# An antibody Fv against a DUF4431 domain-containing protein

The surface covered in this study belongs to a DUF4431 domain-containing protein from Enterobacterales. It is built mostly from loops, with parts of a few strands, and it mixes prolines, aromatic rings and aliphatic side chains with several acidic groups.

Target sequence: MLNMLMKFTLSIAILFYNFDAYAACLKEGDKVVLSGVMKEELFYGPPNWGEDRKHDEKLLYWILHLNSPLKCVVDANNEQKGWGSNVQLIINGEDYKTKRNLLNHHVTVDGNVMLAVTGYHMTPVLLKDTSFKPTKEK

Starting Fv: VH: QVQLVQSGAEVKKPGASVKVSCKAFGYTFTRHFMHWVRQAPGQGLEWVGWINPNSGVTNYAQKFQGRVTMTRDTSISTAYMELSRLRSDDTAVYYCARLNYLLGALDIWGQGTMVTVSS VL: DIQMTQSPSSVSASVGDRVTIACRASESINKQLNWYQQRPGKAPQLLIYAASYLQSGVPSRFSGSGSGTDFTLTINSLQPEDFATYYCQQSYLGVLTFGGGTKLEIK

Predicted starting complex, target first:
Amino acid sequence: MLNMLMKFTLSIAILFYNFDAYAACLKEGDKVVLSGVMKEELFYGPPNWGEDRKHDEKLLYWILHLNSPLKCVVDANNEQKGWGSNVQLIINGEDYKTKRNLLNHHVTVDGNVMLAVTGYHMTPVLLKDTSFKPTKEK
Amino acid sequence: QVQLVQSGAEVKKPGASVKVSCKAFGYTFTRHFMHWVRQAPGQGLEWVGWINPNSGVTNYAQKFQGRVTMTRDTSISTAYMELSRLRSDDTAVYYCARLNYLLGALDIWGQGTMVTVSS
Amino acid sequence: DIQMTQSPSSVSASVGDRVTIACRASESINKQLNWYQQRPGKAPQLLIYAASYLQSGVPSRFSGSGSGTDFTLTINSLQPEDFATYYCQQSYLGVLTFGGGTKLEIK
């Protein structure tokens, strides 16, 4: 039997590596850290959801374009092209006002996974309860 | 037409469990999330949780986490809500309601199921 | 979770009156706010979705407005069937929260 420190360190590394390598599919409510370029993007809402763009409401949402696509998410629509590459961010009013300087920059975002539930959810997977720091481009 | 029909009233003792059913008619059951909402006598509306009928994935309000289980049987277009370890303050009318995906709103409601918890 | 605050908790009015009910969200929900009407002993019914769009079959005397955190339901020329309780509800997150309700009573 490996000594306690070696087994503990190896077990932690194996569990950590196995956890990362076998990271179970993400699910509703999971806490995650994602990185990518954050952009404010225009979508169209009620009443016709883009079929009458002149009169449809304009929805300006913050989308994180991921450095690395999500591999799997329970119940996410993974049939859609690019499904795991973009994540809509649920941004609180304070951040929406004060974090605009992070738009079009690479950022790291902490948040909880949320599945799309309504037509206001533009990506199969969203993050809610978001917080983020800029990742300096060098 | 489109409607949700719920099971009948229940009387339970504290510590018991209750399972309420909600059968959907007139629409594709798996295309819309089913929500459960309760209303204690003389009180407002309180969200309990949702189930995706297609996958069976659920999301529960924190208050009910660990006591509520939502399931469905797609072969009979029926959703279920089970609440365990009942307390007297679980006495309420329990509604199922369909969330219309495009409206983002609960557009069809069941008639409600009264659950009374008393010793 | 997003808290929804309705005011007033009750209002007394006469047939023909104009009534305004307020709903405030604890954080911005854009226009993702719904209004429901609940008559005594009945299930709630959808009245307005997306802050201002009437559900099919809802009379034009009902109107909704607002964006962000502050929303209003207005009932013009009250009818006898309008005496009910009204709830706002946010759909901005995957969880739903309701306002406390406003009971509209006949004077």

All structures and shifts in binding described here come from computation, and none has been measured. Binder residues are marked VH or VL and numbered sequentially along each chain, with no antibody numbering scheme. Each candidate is made from, and compared with, the baseline, meaning the best design so far. The first baseline is the starting Fv, which cannot be placed reliably on the target.

## The binder's CDR loops

What follows from changing VH Trp50 to Tyr in CDR-H2 and VH Leu102 to Phe in CDR-H3, two residues with no assignable contacts?

Prediction: The effect is about neutral, and the baseline stays. The Fv still has no dependable position, so contacts cannot show what either new ring does.

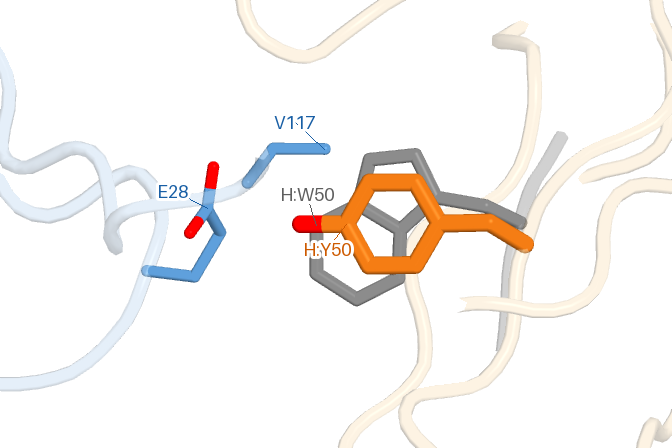
VH Trp50 to Tyr is shown with target Glu28 and Val117; close-ups have the old side chain in gray, the new one in orange and the target in blue. In every panel, a dashed line is a polar contact in that particular model; some don't hold up in repeat predictions, and the text doesn't count them.

How does a candidate fare with VH Val57 to Lys in CDR-H2, plus VL Lys31 to His and VL Gln32 to Gly in CDR-L1? Again, the old residues have no known partners.

Prediction: The combination is computed to be unfavorable and is dropped. It moves a positive charge between chains and may loosen CDR-L1, but the placement remains too uncertain to supply a reason.

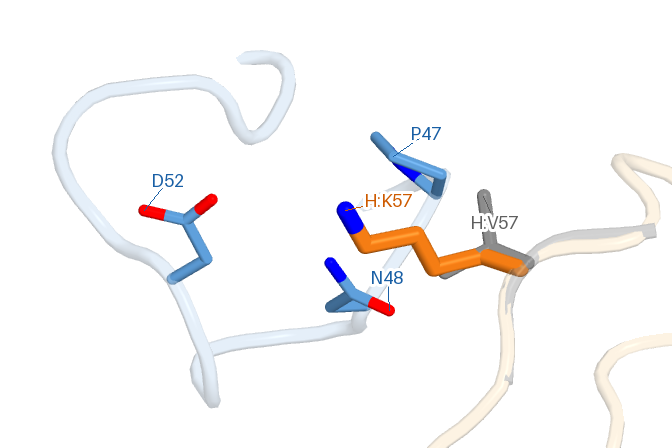
VH Val57 to Lys appears with target Pro47, Asn48 and Asp52, with the old binder laid onto the new pose.

What about VL Gly94 to Asn, at a CDR-L3 position whose contacts are likewise undefined?

Prediction: The predicted effect is strongly positive, and this candidate becomes the baseline. The Fv now has a definite position. VL Asn94 hydrogen-bonds to target Glu28 and the backbone of target Leu115, while resting against target Met114 and Val117. An amide can both donate and accept hydrogen bonds, so it probably anchors the loop in a way that glycine, with no side chain, cannot.

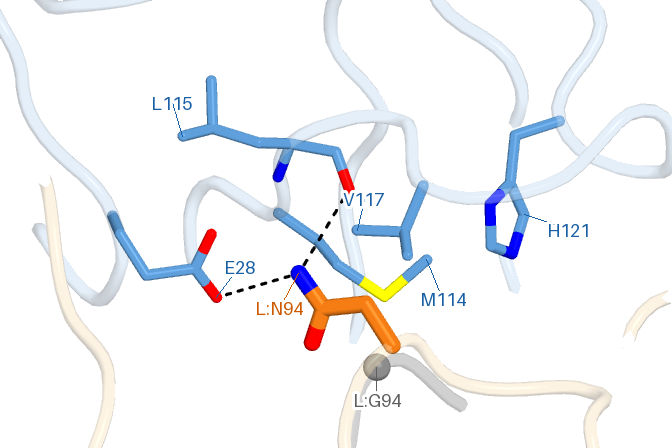
VL Gly94 to Asn is drawn with target Glu28, Met114, Leu115, Val117 and His121.

## The acidic residues and the loop around target Tyr120

VH Val57 lies against target Asp75, VH Asn59 meets target Glu28, and VL Asn30 grazes target Tyr61. What comes of VH Val57 to Lys, VH Asn59 to Arg and VL Asn30 to Tyr?

Prediction: These changes are computed to be highly unfavorable, and the Fv loses its defined position. Putting positive charges near acidic residues evidently does not suffice. The larger side chains may not fit, though none can be blamed individually.

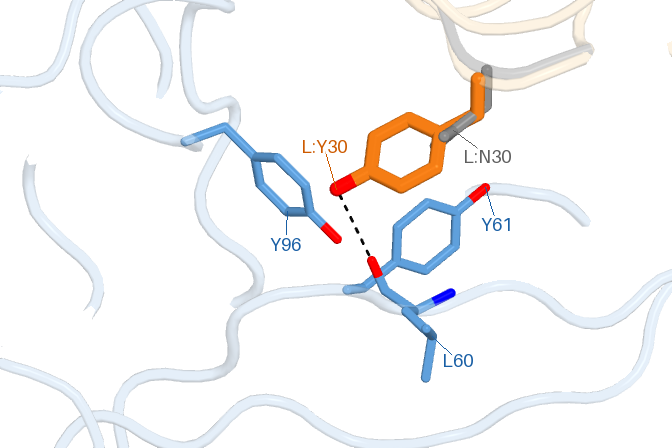
VL Asn30 to Tyr is shown with target Leu60, Tyr61 and Tyr96.

VH Gly104 and VL Ser91 both brush target Thr118 and Tyr120, and the serine also just reaches target His121. What is the effect of VH Gly104 to Leu with VL Ser91 to Pro?

Prediction: A large negative effect is predicted, and no reliable complex emerges. Leucine may crowd a space suited to glycine, or proline may distort CDR-L3; this pair cannot separate the two.

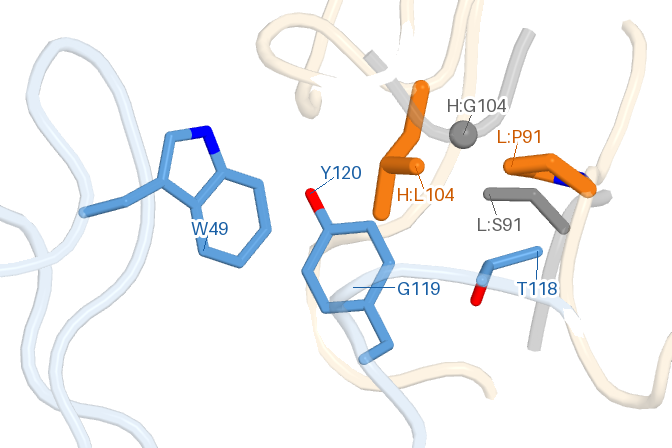
VH Gly104 to Leu and VL Ser91 to Pro appear with target Trp49, Thr118, Gly119 and Tyr120.

VL Leu93 sits against target Ile90 and Met114. How does VL Leu93 to Tyr compare?

Prediction: The change is computed to be unfavorable, so leucine stays. Tyrosine keeps both partners and adds target Lys128, so the contacts alone do not explain the result. This aliphatic patch may suit leucine's shape better than a rigid ring with a polar tip.

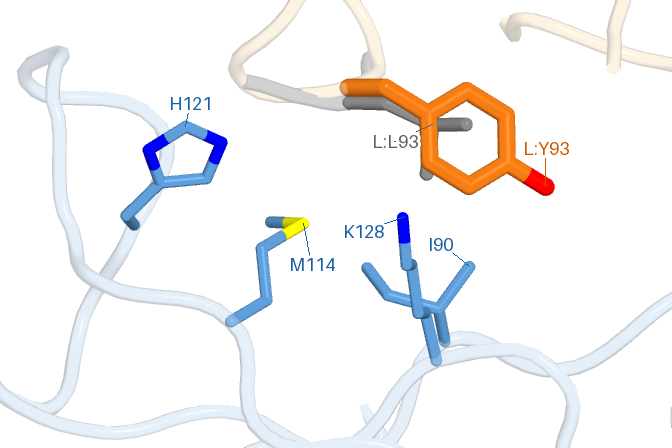
VL Leu93 to Tyr is drawn with target Ile90, Met114, His121 and Lys128.

VH Leu103 skims target Tyr120, while VL Lys31 forms a salt bridge with target Glu57. What happens with VH Leu103 to Ile and VL Lys31 to His?

Prediction: The predicted effect is strongly negative. VH Ile103 keeps the same faint contact. VL His31 still meets target Glu57, but a hydrogen bond replaces the salt bridge, and VL Tyr53 loses both its hydrogen bond and its packing with that glutamate. A new contact between VH Trp50 and target Glu28 does not compensate. The shorter, mostly uncharged histidine is the likelier cause, although it is not tested alone.

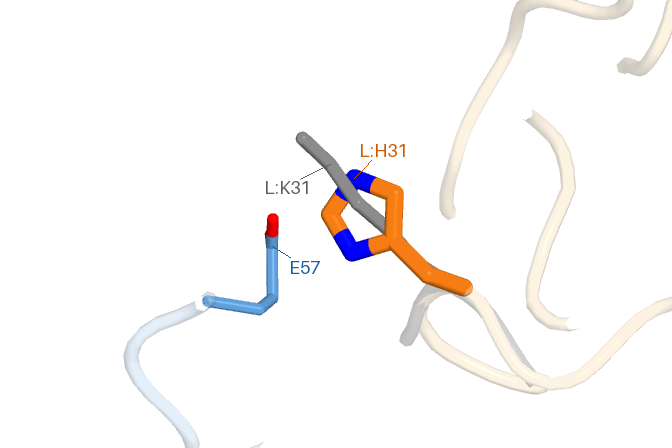
VL Lys31 to His is shown with target Glu57.

VH Ser55 hydrogen-bonds to target Asp75, VH Leu99 contacts target Val117 and Thr118, and VL Ala50 rests on target Pro46. What do VH Ser55 to Ala, VH Leu99 to Phe and VL Ala50 to Arg do together?

Prediction: This candidate is computed to be very unfavorable and cannot be placed with confidence. It removes a bonding hydroxyl and enlarges two side chains already touching the target, any of which could be responsible.

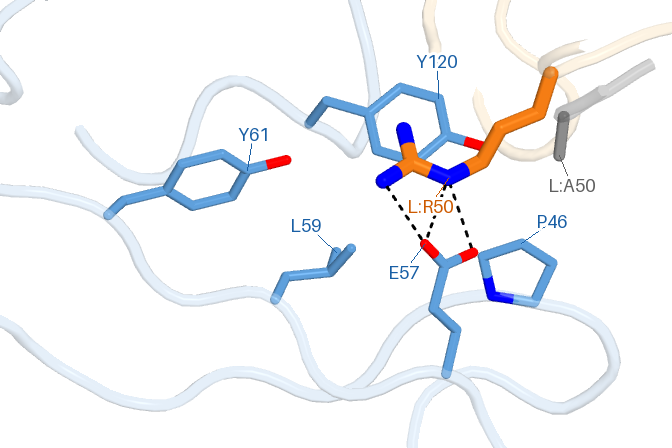
VL Ala50 to Arg appears with target Pro46, Glu57, Leu59, Tyr61 and Tyr120.

VH Val57 leans on target Asp75. What results from VH Val57 to Pro alone?

Prediction: Here the predicted effect is negative, and valine is retained. Proline preserves the contact, but nearby VH Asn52 loses its hydrogen bond to target Asp75. The constrained backbone may shift CDR-H2 at a neighbor's expense.

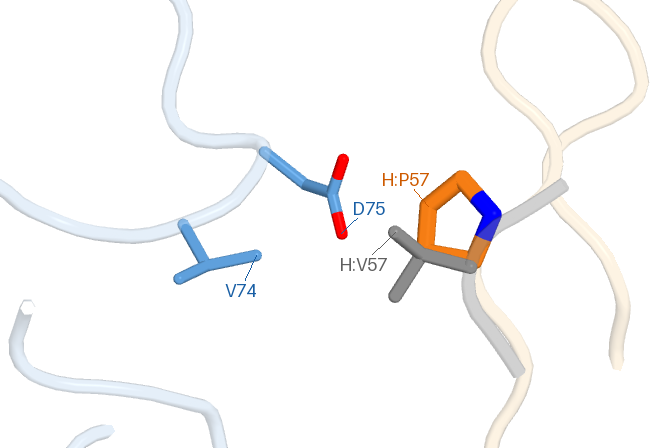
VH Val57 to Pro is drawn with target Val74 and Asp75.

## Around target Val117, Trp49 and Ile90

VH Phe33 contacts target Val117. VH Tyr101 covers target Val117, Thr118 and Gly119, with a main-chain hydrogen bond to the glycine, and VL Leu96 has no steady partner. How do VH Phe33 to Tyr, VH Tyr101 to Lys and VL Leu96 to Phe fare?

Prediction: The set is computed to be favorable, and all three changes enter the baseline. VH Tyr33 stays on target Val117, VH Lys101 keeps the contact with target Thr118 and the main-chain bond, and VL Phe96 just reaches target Thr118. A bond between backbones can survive a very different side chain. The phenylalanine may fill some spare room, but these modest contact differences do not identify the source of the gain.

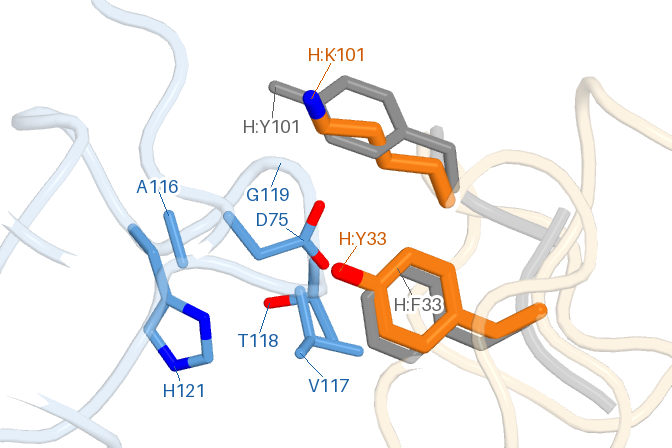
VH Tyr101 to Lys and VH Phe33 to Tyr are shown with target Asp75, Ala116, Val117, Thr118, Gly119 and His121.

VH Leu103 has only a glancing contact with target Tyr120. What does VH Leu103 to Pro do?

Prediction: The computed effect is essentially neutral, and the change is not adopted. Proline lightly touches target Trp49 and Tyr120, so one marginal contact seems to be traded for others of similar worth.

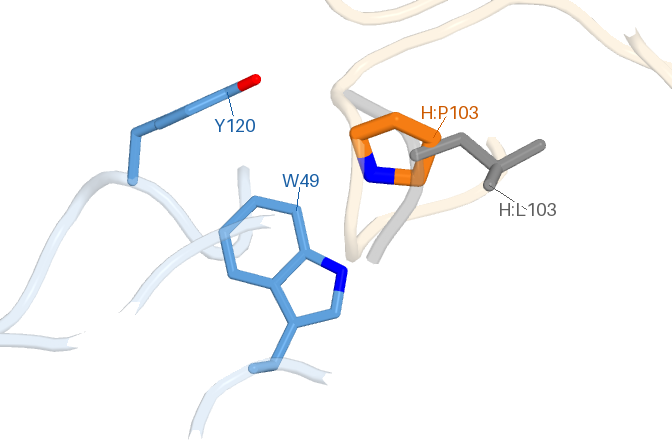
VH Leu103 to Pro appears with target Trp49 and Tyr120.

Framework residue VL Tyr49 grazes target Pro46, VL Leu93 lies on target Ile90 and Met114, and VL Phe96 brushes target Thr118. What follows from VL Tyr49 to Phe, VL Leu93 to Trp and VL Phe96 to Tyr?

Prediction: The predicted effect is sharply negative, leaving no trustworthy arrangement of the complex. Trouble from tryptophan would agree with the earlier tyrosine result at VL position 93, but the hydroxyls removed and added at the other sites may also matter.

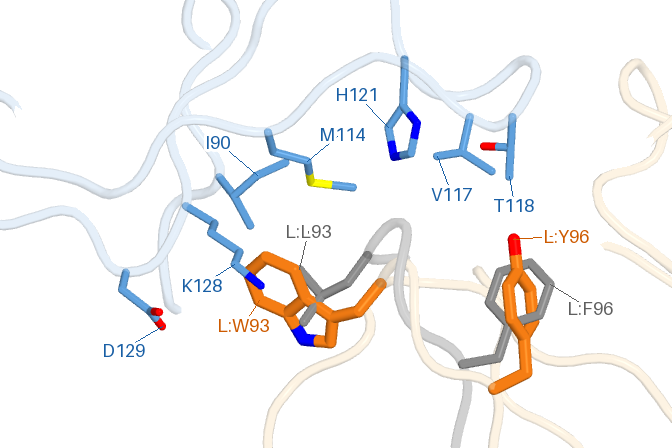
VL Leu93 to Trp and VL Phe96 to Tyr are drawn with target residues including Ile90, Met114, Val117 and Thr118.

VH Tyr33 rests on target Val117, while VL Tyr92 meets target Ile90 and hydrogen-bonds through its backbone to target His121. What about VH Tyr33 to Leu with VL Tyr92 to Arg?

Prediction: The pair is computed to be unfavorable. The leucine still contacts target Val117. The arginine keeps the bond to target His121 and adds one to the backbone of target Ile91, but gives up target Ile90. VL Gln32 also loses a hydrogen bond to target Tyr61. Aromatic packing at one or both sites may be worth more than the new polar contact.

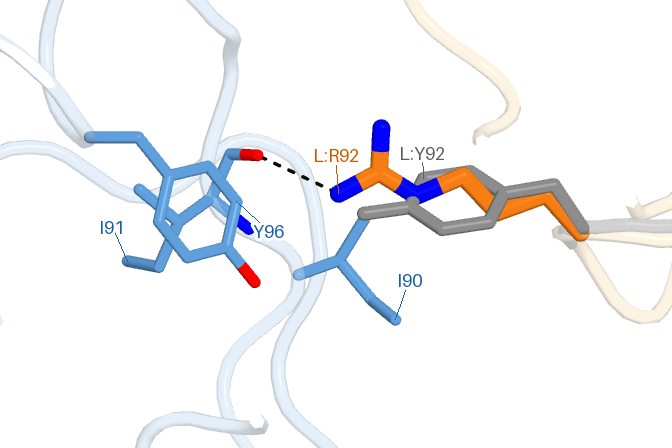
VL Tyr92 to Arg is shown with target Ile90, Ile91 and Tyr96.

VL Tyr53 lies across target Pro46 and Pro47 and hydrogen-bonds to target Glu57. VL Asn94 bonds to target Glu28 and the backbone of target Leu115. What is the effect of VL Tyr53 to Val with VL Asn94 to Ile?

Prediction: A strongly negative effect is predicted, and the Fv's position becomes uncertain. Neither new side chain can form hydrogen bonds, so two separate attachment points are probably weakened at once.

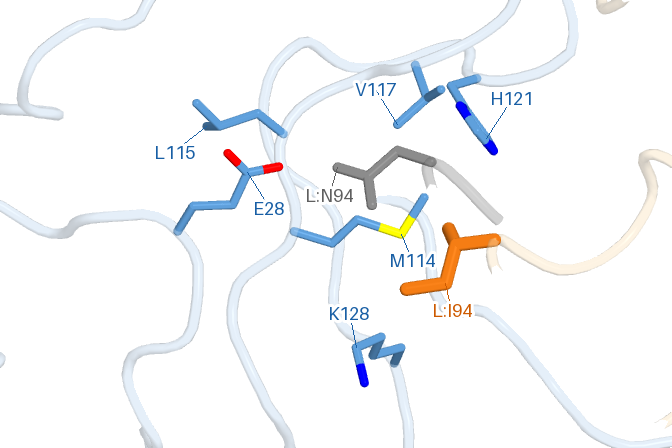
VL Asn94 to Ile appears with target residues including Glu28, Met114, Leu115 and Val117.

In CDR-H3, VH Leu99 contacts target Val117 and VH Leu103 skims target Tyr120. What comes of VH Leu99 to Met with VH Leu103 to Pro?

Prediction: The predicted effect is positive, and both changes are kept. VH Met99 stays on target Val117, and VH Pro103 settles against target Trp49. VH Tyr33 gains a hydrogen bond to the backbone of target Ala116, VH Leu102 gains a main-chain bond with target Gly119, and VL Phe96 now meets target Val117. In exchange, VH Asn52 and Ser55 lose their hydrogen bonds to target Asp75, and VH Asn59 loses its bond to target Glu28. Since proline alone is neutral on the same baseline, the flexible methionine, by itself or together with proline, probably lets CDR-H3 seat more closely.

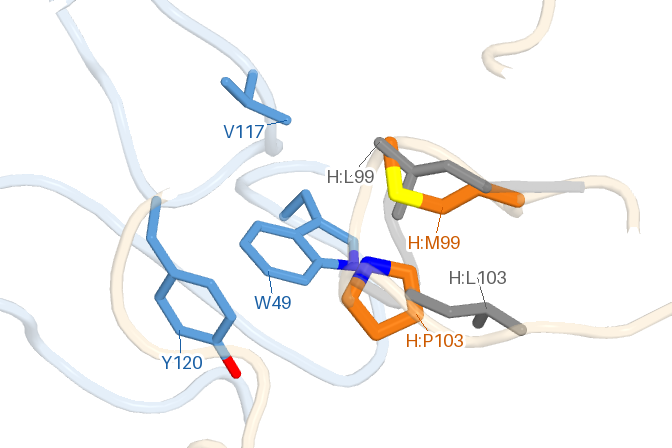
VH Leu99 to Met and VH Leu103 to Pro are drawn with target Trp49, Val117 and Tyr120.

## The whole interface

This last candidate is the best overall, with a confidently modelled interface and predicted binding far more favorable than at the start. It carries VH Tyr33, Met99, Lys101 and Pro103, along with VL Asn94 and Phe96.

Final Fv: VH: QVQLVQSGAEVKKPGASVKVSCKAFGYTFTRHYMHWVRQAPGQGLEWVGWINPNSGVTNYAQKFQGRVTMTRDTSISTAYMELSRLRSDDTAVYYCARMNKLPGALDIWGQGTMVTVSS VL: DIQMTQSPSSVSASVGDRVTIACRASESINKQLNWYQQRPGKAPQLLIYAASYLQSGVPSRFSGSGSGTDFTLTINSLQPEDFATYYCQQSYLNVFTFGGGTKLEIK

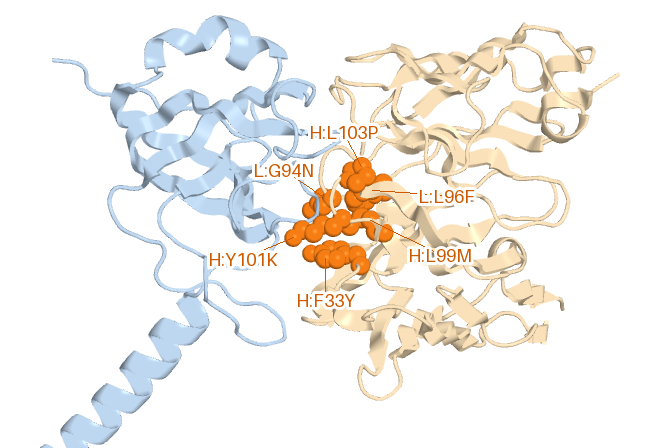
The final complex has the target in pale blue, the binder in pale orange and the side chains that differ from the start as orange spheres.

The predictions most clearly favor a small amide at VL position 94, where asparagine bonds to target Glu28. They also favor enclosing target Val117 with rings and nonpolar chains, supplied by VH Tyr33, VH Trp50, VH Met99 and VL Phe96. Alongside these, the backbone of VH positions 101 and 102 pairs with target Gly119, and VH Leu102 and Pro103 cover target Trp49.

Elsewhere, the favored design offers target Glu57 a positive charge from VL Lys31 and a hydroxyl from VL Tyr53, whose ring covers target Pro46 and Pro47. Aromatic VL Tyr92 and aliphatic VL Leu93 serve the patch around target Ile90.

The predictions argue against tyrosine at VL position 93 and proline at VH position 57. With less certainty, because the changes come in groups, they also discourage removing the polar partners of target Glu28 and Glu57, placing lysine or arginine at VH positions 57 and 59, and enlarging small residues such as VH Gly104 and VL Ala50.